The starting design is an antibody Fv modelled against PqqA binding protein 2 from Pseudomonas putida. All structures and binding effects here are predictions from computer-built interfaces, not measurements.

Target: MNLIDRQQALALGRGLRLDWEPRKACHVLLYAGGIIELNASAGWVLELLDGHSTVATVIDRLAQRFPNVPGLEEDVLAFLEVARAKSWIE

Starting design: VH: EVQLVQSGAEVKKPGASVKVSCKASGYTSRSQILHWVRQAPGQGLEWIGGILQLMDILIYRRKFQGRVTMTADTSTSTVYMELSSLRSEDTAVYYCAREYNSPLKYWGQGTLVTVSS VL: DVQVTQSPSSLSASVGDRVTITCRSSQSVKQQDGIEVLSWYLHKPGKAPQLLIYEASNRASGVPDRFSGSGSGTDFTLTISSLQPEDFATYYCMQNLYFPVTFGQGTKVEIK

Predicted starting complex, target first:
């Protein structure tokens, strides 16, 4: 398993679409075979992945959006590792 | 070492709902997806969906979207899967399975759900 | 969806036989890090499935060395070098690189 490099930039994987589901009030990640419902912070992580911003920058922006969340950086890094393993990001 | 223990067998009528529980013992990580897989009589294994407790992510296969609900109770280390609007073709053994890295390494013993009129 | 097709659907064999089962995916299941996200399971009626091989070729803990896996990209093979009485079961391959997670249709290995 390769750890996420904080200096790398990431983007959504091909064939995936991030959207908002008003009926459930959550972000969703649409893939050809179904749907992934995301909590608020996961939705914002994926919104911030533009292929240019570094992981460190994304984490800083999330900390501004979600202040005083213990372990936010650790949770975001762990999420990005799962997402990369599942080809949700590249 | 992880063990997954599922709730007991259920008999339901068409149109009802069933809720199956999966309780973990031993160490589990919030980064490991818990999957639900079923096997109907004479059929192969069929994936239903999964839950990633890290970031509260719910993953649904299109076939079950709208009929399946997954929830977790962290205080009891238990995940639930509820399947609604049951039909006879939903008769199957339902398994929970916990992913470790990529394979489904730990499996529950299975829960037989029988849908009959 | 990534289709996963096993061959054969069933086979009859004797204790001591070499058994080969193939699994073909409709697209590569190779992860960005080069890992083949393909695993093999043994399943007997009334029991939970049991992991045999992960990442195409790694034996799971406690799995006898008569079980081996090989392959890459889209073509994968499970081999049982000398079939034992406890090996009569149904075998499944599974890809878990892309959602939905997909299994092969299964290969039933029966006593000849």
């Amino acid at each position: 398993m390769n750890l996420i490099d904080r200096q790398q930039a990431l983007a959504l994987g091909r064939g995936l679409r991030l959207d908002w589901e008003p009926r459930k009030a959550c972000h969703v990640l649409l893939y050809a075979g179904g749907i992934i419902e995301l909590n608020a912070s996961a939705g914002w992580v994926l919104e911030l992945l533009d292929g240019h911003s570094t992981v460190a920058t994304v984490i800083d922006r999330l900390a501004q959006r979600f202040p005083n969340v213990p372990g936010l950086e650790e949770d975001v890094l762990a999420f990005l590792e799962v997402a990369r393993a599942k080809s949700w990001i590249e | 070492e992880v063990q997954l223990v599922q709730s007991g067998a259920e008999v339901k009528k068409p149109g009802a709902s069933v809720k199956v529980s999966c309780k973990a013992s031993g160490y589990t990580s919030r980064s490991q997806i818990l999957h639900w897989v079923r096997q109907a009589p004479g059929q192969g294994l069929e994936w239903i969906g999964g839950i990633l407790q890290l970031m509260d992510i719910l993953i649904y296969r299109r076939k079950f979207q709208g009929r399946v609900t997954m929830t977790a109770d962290t205080s009891t280390s238990t995940v639930y899967m509820e399947l609604s609007s049951l039909r006879s073709e939903d008769t199957a053994v339902y398994y929970c399975a916990r992913e470790y890295n990529s394979p489904l390494k730990y499996w529950g013993q299975g829960t037989l759900v029988t849908v009959s009129s | 969806d990534v289709q996963v097709t096993q061959s054969p659907s069933s086979l009859s064999a004797s204790v001591g036989d070499r058994v080969t089962i193939t699994c073909r995916s409709s697209q590569s299941v190779k992860q960005q890090d080069g890992i083949e996200v393909l695993s093999w399971y043994l399943h007997k009626p009334g029991k939970a499935p049991q992991l045999l091989i992960y990442e195409a070729s790694n034996r799971a803990s406690g799995v006898p060395d008569r079980f081996s896996g090989s392959g890459s990209g889209t073509d994968f093979t499970l081999t049982i070098s000398s079939l034992q009485p406890e090996d009569f079961a149904t075998y499944y391959c599974m890809q878990n690189l892309y959602f939905p997670v997909t299994f092969g249709q299964g290969t039933k290995v029966e006593i000849k």

Numbering runs sequentially along each chain. Binder residues are marked heavy or light, and unmarked residues are the target's.

Heavy L58 and heavy Y60 pair backbones with a target strand at E37 and I35. In CDR-H2, heavy L54, heavy M55 and heavy I57 gather around F79, while light F99 lies against Y31, K86 and W88. Salt bridges join heavy R30 to D75 and heavy E99 to K86. Each variant is made from and compared with the template, the best design so far.

Should heavy Q32N, heavy M55F and heavy L58K go into the affinity-maturation round? No; together they are predicted to undermine binding. The ring of heavy F55 extends to D75 and V76, but heavy D56 leaves N39. Heavy K58 keeps the backbone bond to E37, and heavy 32 has no lasting contact either way. No single cause stands out.

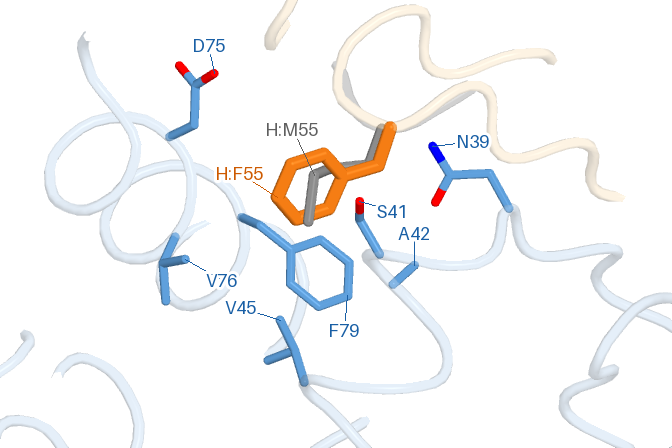
Heavy M55F near A42, D75, V76 and F79, with the old side chain gray, the new one orange and target residues blue. Here and below, any dashes link polar atoms that lie close in one sampled model; the text follows the consensus of the predictions, so the two can differ.

Is combining heavy M55F, heavy L58K and heavy Y100G harmful or helpful to the complex? Harmful, by prediction. The ring again reaches D75 and V76, but heavy L52 loses V82. Although heavy Y100 has no regular target partner, a flexible glycine there may loosen CDR-H3.

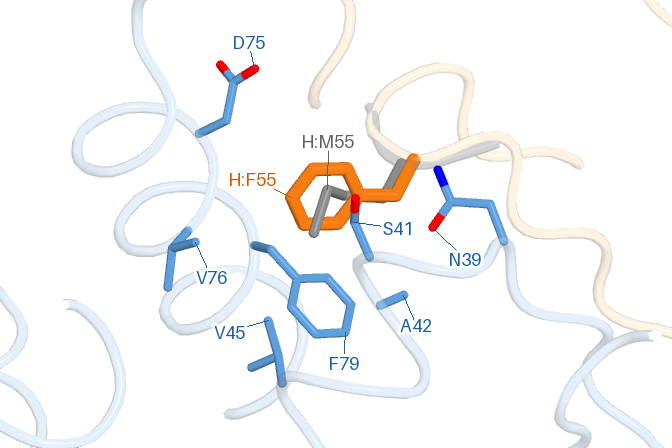
Heavy M55F beside N39, S41, A42 and F79.

Suppose heavy L54N, heavy E99Y and light F99M were present. Would this be a poorer binder? Yes, a far poorer one is expected, and the complex cannot be placed reliably. The variant removes the charge paired with K86, a leucine against A78 and F79, and the ring against Y31 and W88. Any of these losses could matter.

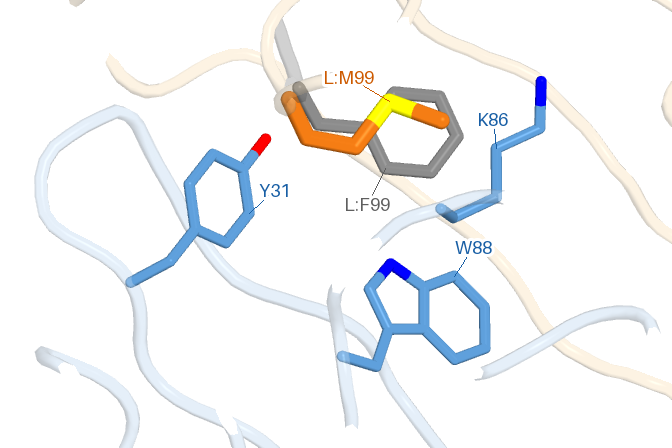
Light F99M with Y31, K86 and W88.

How do heavy M55F, heavy L58K and light Q31R rate: do they help, hurt or do neither? They hurt predicted binding, so the starting design remains the template. Light R31 settles on A85, which the glutamine only grazes, and heavy F55 adds contact with D75. However, heavy D56 loses N39 and light P100 loses G33.

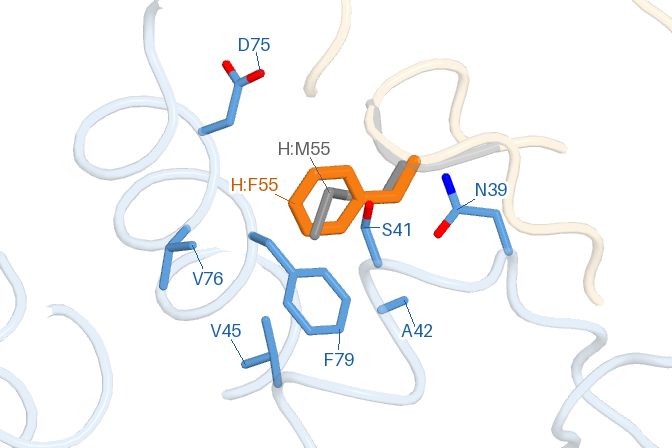
Heavy M55F among N39, A42, D75 and F79.

Could you say whether heavy R30Y, light L97T and light F99R are favourable for binding? No, they are predicted to be very unfavourable, with no dependable binding arrangement. Tyrosine cannot form the D75 salt bridge, and light R99 would put a positive charge where a ring lies against K86. Light L97 only skims the target.

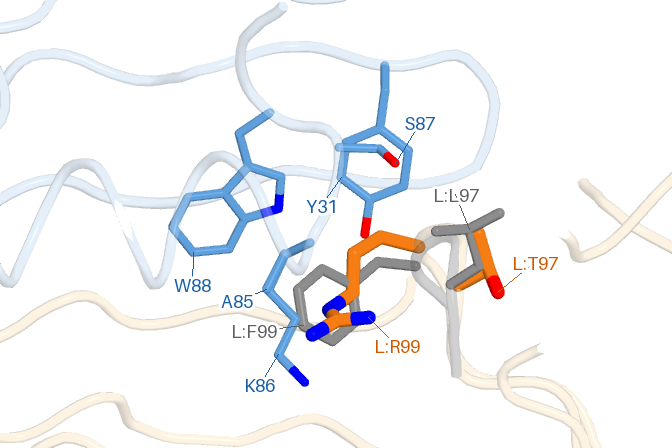
Light F99R and light L97T near Y31, K86, S87 and W88.

Should heavy M55F, heavy I57T and light Q31R go into the affinity-maturation round? Yes; they are predicted to boost binding, and this variant becomes the template. Heavy T57 keeps L38 and W88 but gives up A42 and F79. Heavy F55 still covers those two and gains a backbone-to-backbone hydrogen bond with N39, while light R31 rests on A85. The earlier variant with light Q31R differs only at heavy 57 and heavy 58, which suggests that the smaller threonine may give the ring room to settle.

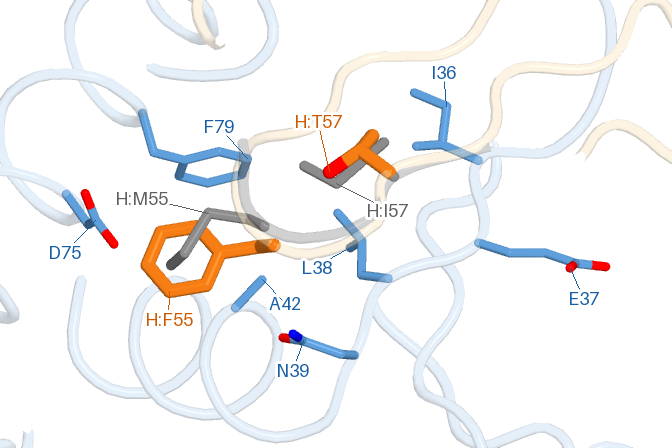
Heavy M55F and heavy I57T beside L38, N39, A42 and F79.

Are heavy Q53L, heavy L58K and heavy S102T harmful or helpful to the complex? Neither; the prediction is roughly neutral, and the template stays. Heavy 58 holds E37 through its backbone, which lysine does as well as leucine. The other two positions make no lasting contact.

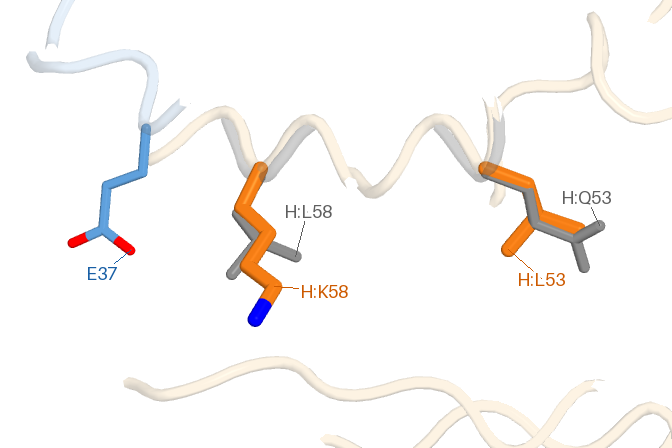
Heavy L58K and heavy Q53L with E37.

Suppose heavy F55M, heavy D56N and light Y98F were present. Would this be a poorer binder? No, it is modelled as about as good, and the template stays. Methionine gives up D75 and the backbone pairing with N39, but heavy N56 now rests on N39, perhaps compensating. Light F98 meets S87 without needing a hydroxyl.

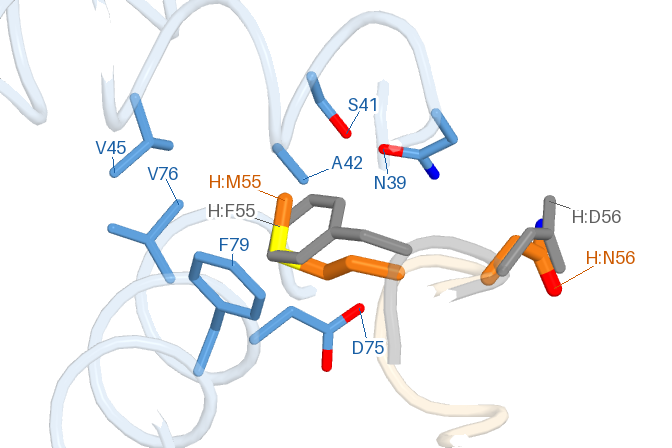
Heavy F55M and heavy D56N near N39, V76 and F79.

Do heavy Q32N, heavy T57I and light R31Q help, hurt or do neither? They greatly hurt predicted binding. The binder shifts: heavy I57 trades L38 and W88 for A42 and F79, and heavy F55 loses its backbone pairing with N39. Light Q31 bonds to the A85 backbone. The shift fits isoleucine and phenylalanine competing for space, though no mutation is isolated.

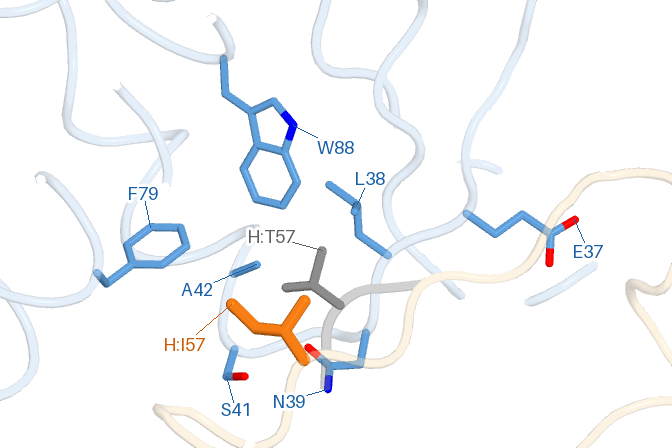
Heavy T57I among L38, A42, F79 and W88.

Could you say whether heavy D56H, heavy T57L and light R31I are favourable? No, they are computed to be highly unfavourable, and no trustworthy complex emerges. Leucine and histidine might crowd the loop near L38 and N39, while isoleucine lacks the reach of the arginine on A85.

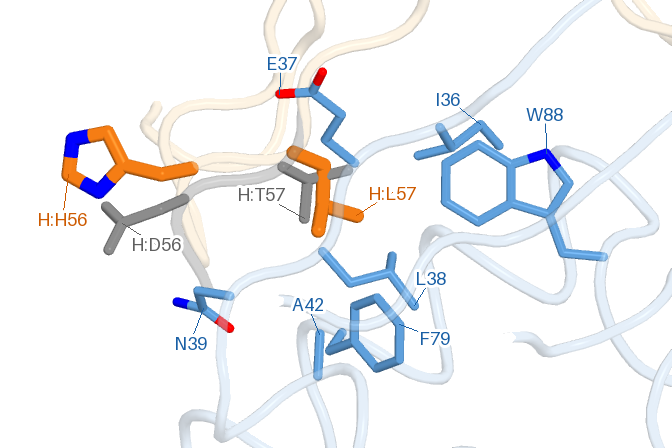
Heavy T57L and heavy D56H near L38, N39, F79 and W88.

Should heavy L54F, heavy F55Y and light R31Y go into affinity maturation? No; they are expected to undermine binding severely, and the binder's placement becomes uncertain. Enlarging two side chains that already touch F79 may overfill the site, although replacing the arginine on A85 could also contribute.

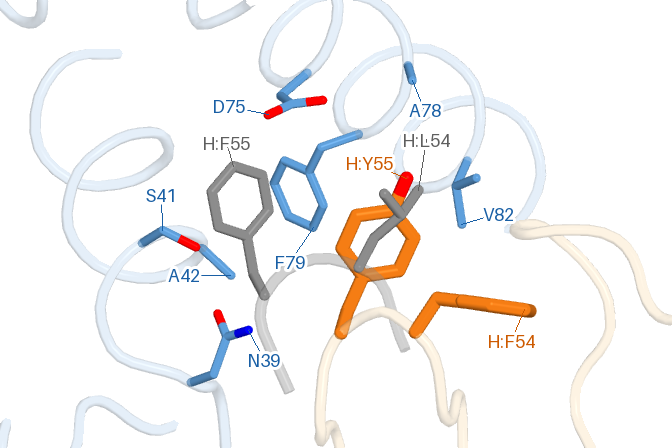
Heavy F55Y and heavy L54F beside A42, D75, A78 and F79.

Are heavy S102T, heavy P103A and heavy L104F harmful or helpful? Helpful in the prediction, and all three join the template. None holds a target contact before or after, so the effect is probably indirect, perhaps through the shape of CDR-H3. Elsewhere, heavy D56 gains a hydrogen bond to N39, and light R31 and light D33 reach target L3.

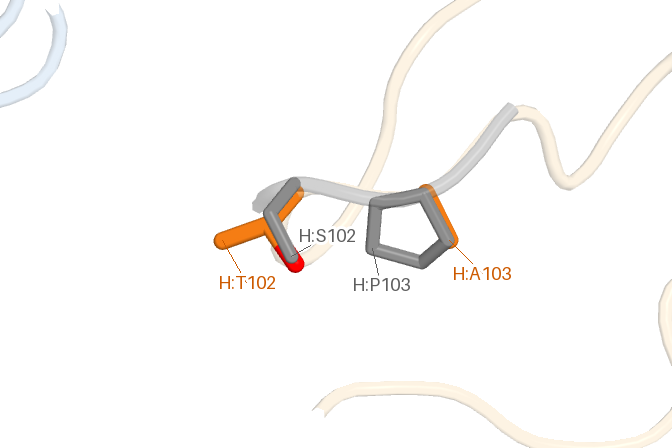
Heavy S102T and heavy P103A, with no target residue close enough to draw.

Suppose heavy S31V, heavy I33F and heavy L58Y were present. Would this be a poorer binder? Yes, a much poorer one by prediction. Heavy V31 gains packing against V82, and heavy F33 against K86 and W88. Yet heavy Y58 loses the E37 backbone pairing, and heavy F55 loses that with N39. The added bulk may pry CDR-H2 away.

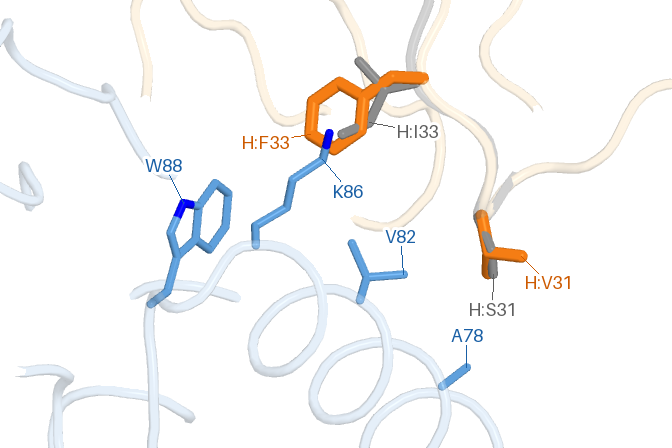
Heavy I33F and heavy S31V with A78, V82, K86 and W88.

How do heavy R30Y, heavy F55H and heavy D56N rate? They badly hurt modelled binding. The D75 salt bridge disappears, as does the hydrogen bond from heavy 56 to N39. The smaller, more polar heavy H55 packs against F79 alone, and heavy L54 lets go of A78 and F79.

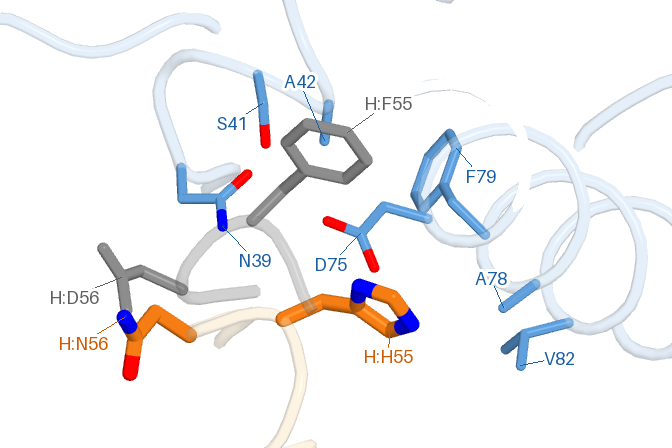
Heavy F55H and heavy D56N near N39, D75 and F79.

Could you say whether heavy Q53L, heavy L58K and light L38F are favourable? Yes, slightly so in the prediction, and they enter the template. Heavy K58 keeps the E37 backbone bond, and the other two make no lasting contact. Heavy I59 gains Y31 and light N96 adds a backbone bond to K86, while heavy D56 loses its bond to N39. These contacts do not single out a mutation.

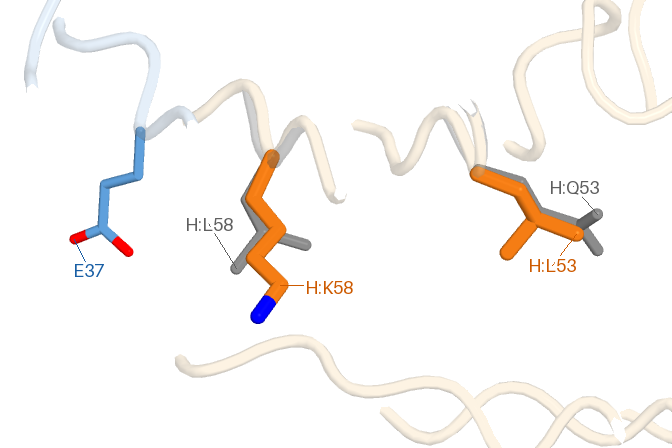
Heavy L58K and heavy Q53L shown with E37.

Should heavy Q32N, light V37T and light L97K go into affinity maturation? No; they are predicted to weaken binding. None engages the target firmly, yet heavy L54 loses F79, and light R31 loses target L3 and A85. A lysine near K86 may be repelled.

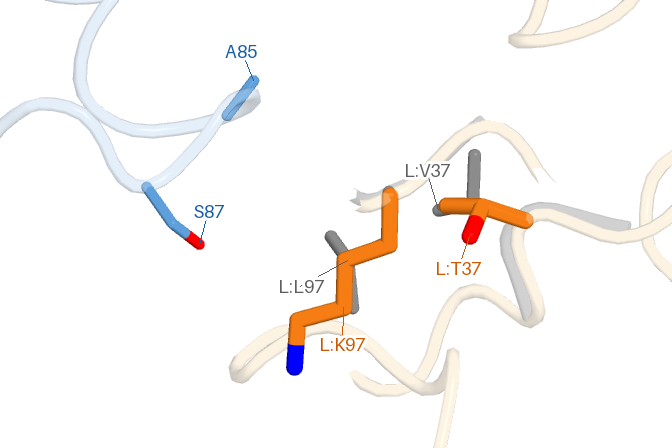
Light L97K and light V37T with A85 and S87.

Are heavy R30D, heavy F55W and light D33V harmful or helpful? Very harmful by prediction, leaving no credible docking arrangement. Aspartate would face D75 with a like charge, and tryptophan may be too large beside F79. The effect of valine near target L3 is unclear.

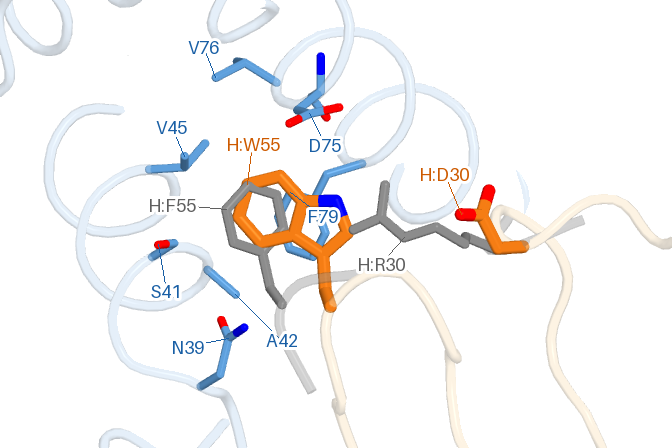
Heavy F55W and heavy R30D near A42, D75 and F79.

Suppose heavy Q32N, heavy F104L and heavy K105A were present. Would this be a poorer binder? No, it is expected to be about as good, and the template stays. None of these positions holds a target contact, and the result hints that heavy F104 is not essential to the earlier CDR-H3 gain.

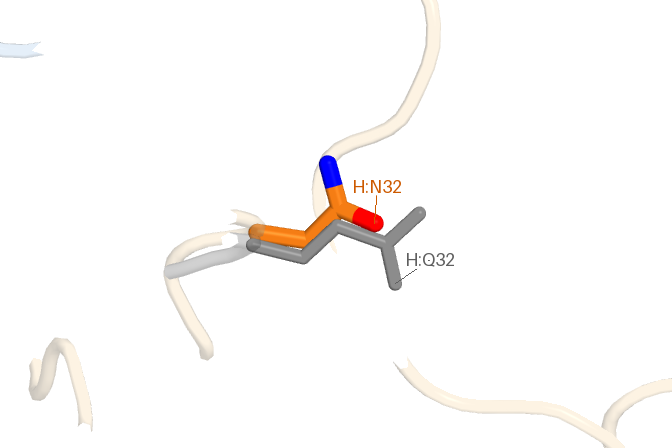
Heavy Q32N, with no target residue near enough to show.

The best design overall carries heavy Q53L, M55F, I57T, L58K, S102T, P103A and L104F, with light Q31R and L38F. It is predicted to bind far better than the start, through a confidently modelled interface.

Final design: VH: EVQLVQSGAEVKKPGASVKVSCKASGYTSRSQILHWVRQAPGQGLEWIGGILLLFDTKIYRRKFQGRVTMTADTSTSTVYMELSSLRSEDTAVYYCAREYNTAFKYWGQGTLVTVSS VL: DVQVTQSPSSLSASVGDRVTITCRSSQSVKRQDGIEVFSWYLHKPGKAPQLLIYEASNRASGVPDRFSGSGSGTDFTLTISSLQPEDFATYYCMQNLYFPVTFGQGTKVEIK

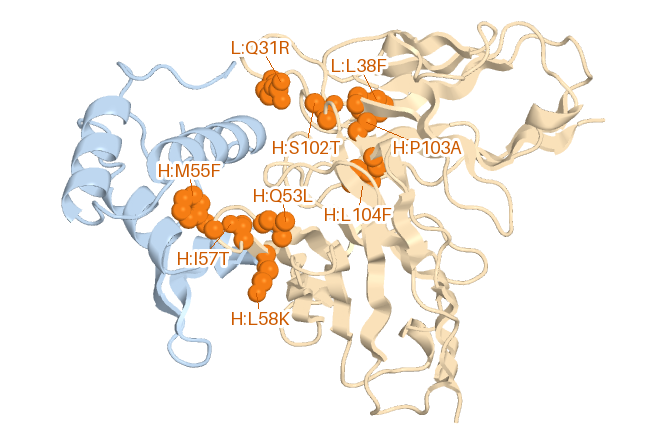
The final complex, with the target pale blue, the binder pale orange and side chains that differ from the start as orange spheres.

The predictions favour a binder whose backbone pairs with N39, E37 and I35 through heavy 55, heavy 58 and heavy 60. Around F79, they favour leucines at heavy 52 and heavy 54, and phenylalanine at heavy 55 when the small heavy T57 accompanies it. Methionine at heavy 55 also appears workable. The best designs keep positive heavy R30 opposite D75, negative heavy E99 opposite K86, light R31 on A85, and hydrophobic heavy I59 and aromatic light F99 against Y31 and W88.

Since the mutations come in groups, what to avoid is an inference: breaking either salt bridge, removing the ring at light 99, placing isoleucine or leucine at heavy 57 beside heavy F55, and adding bulk that costs the backbone pairing.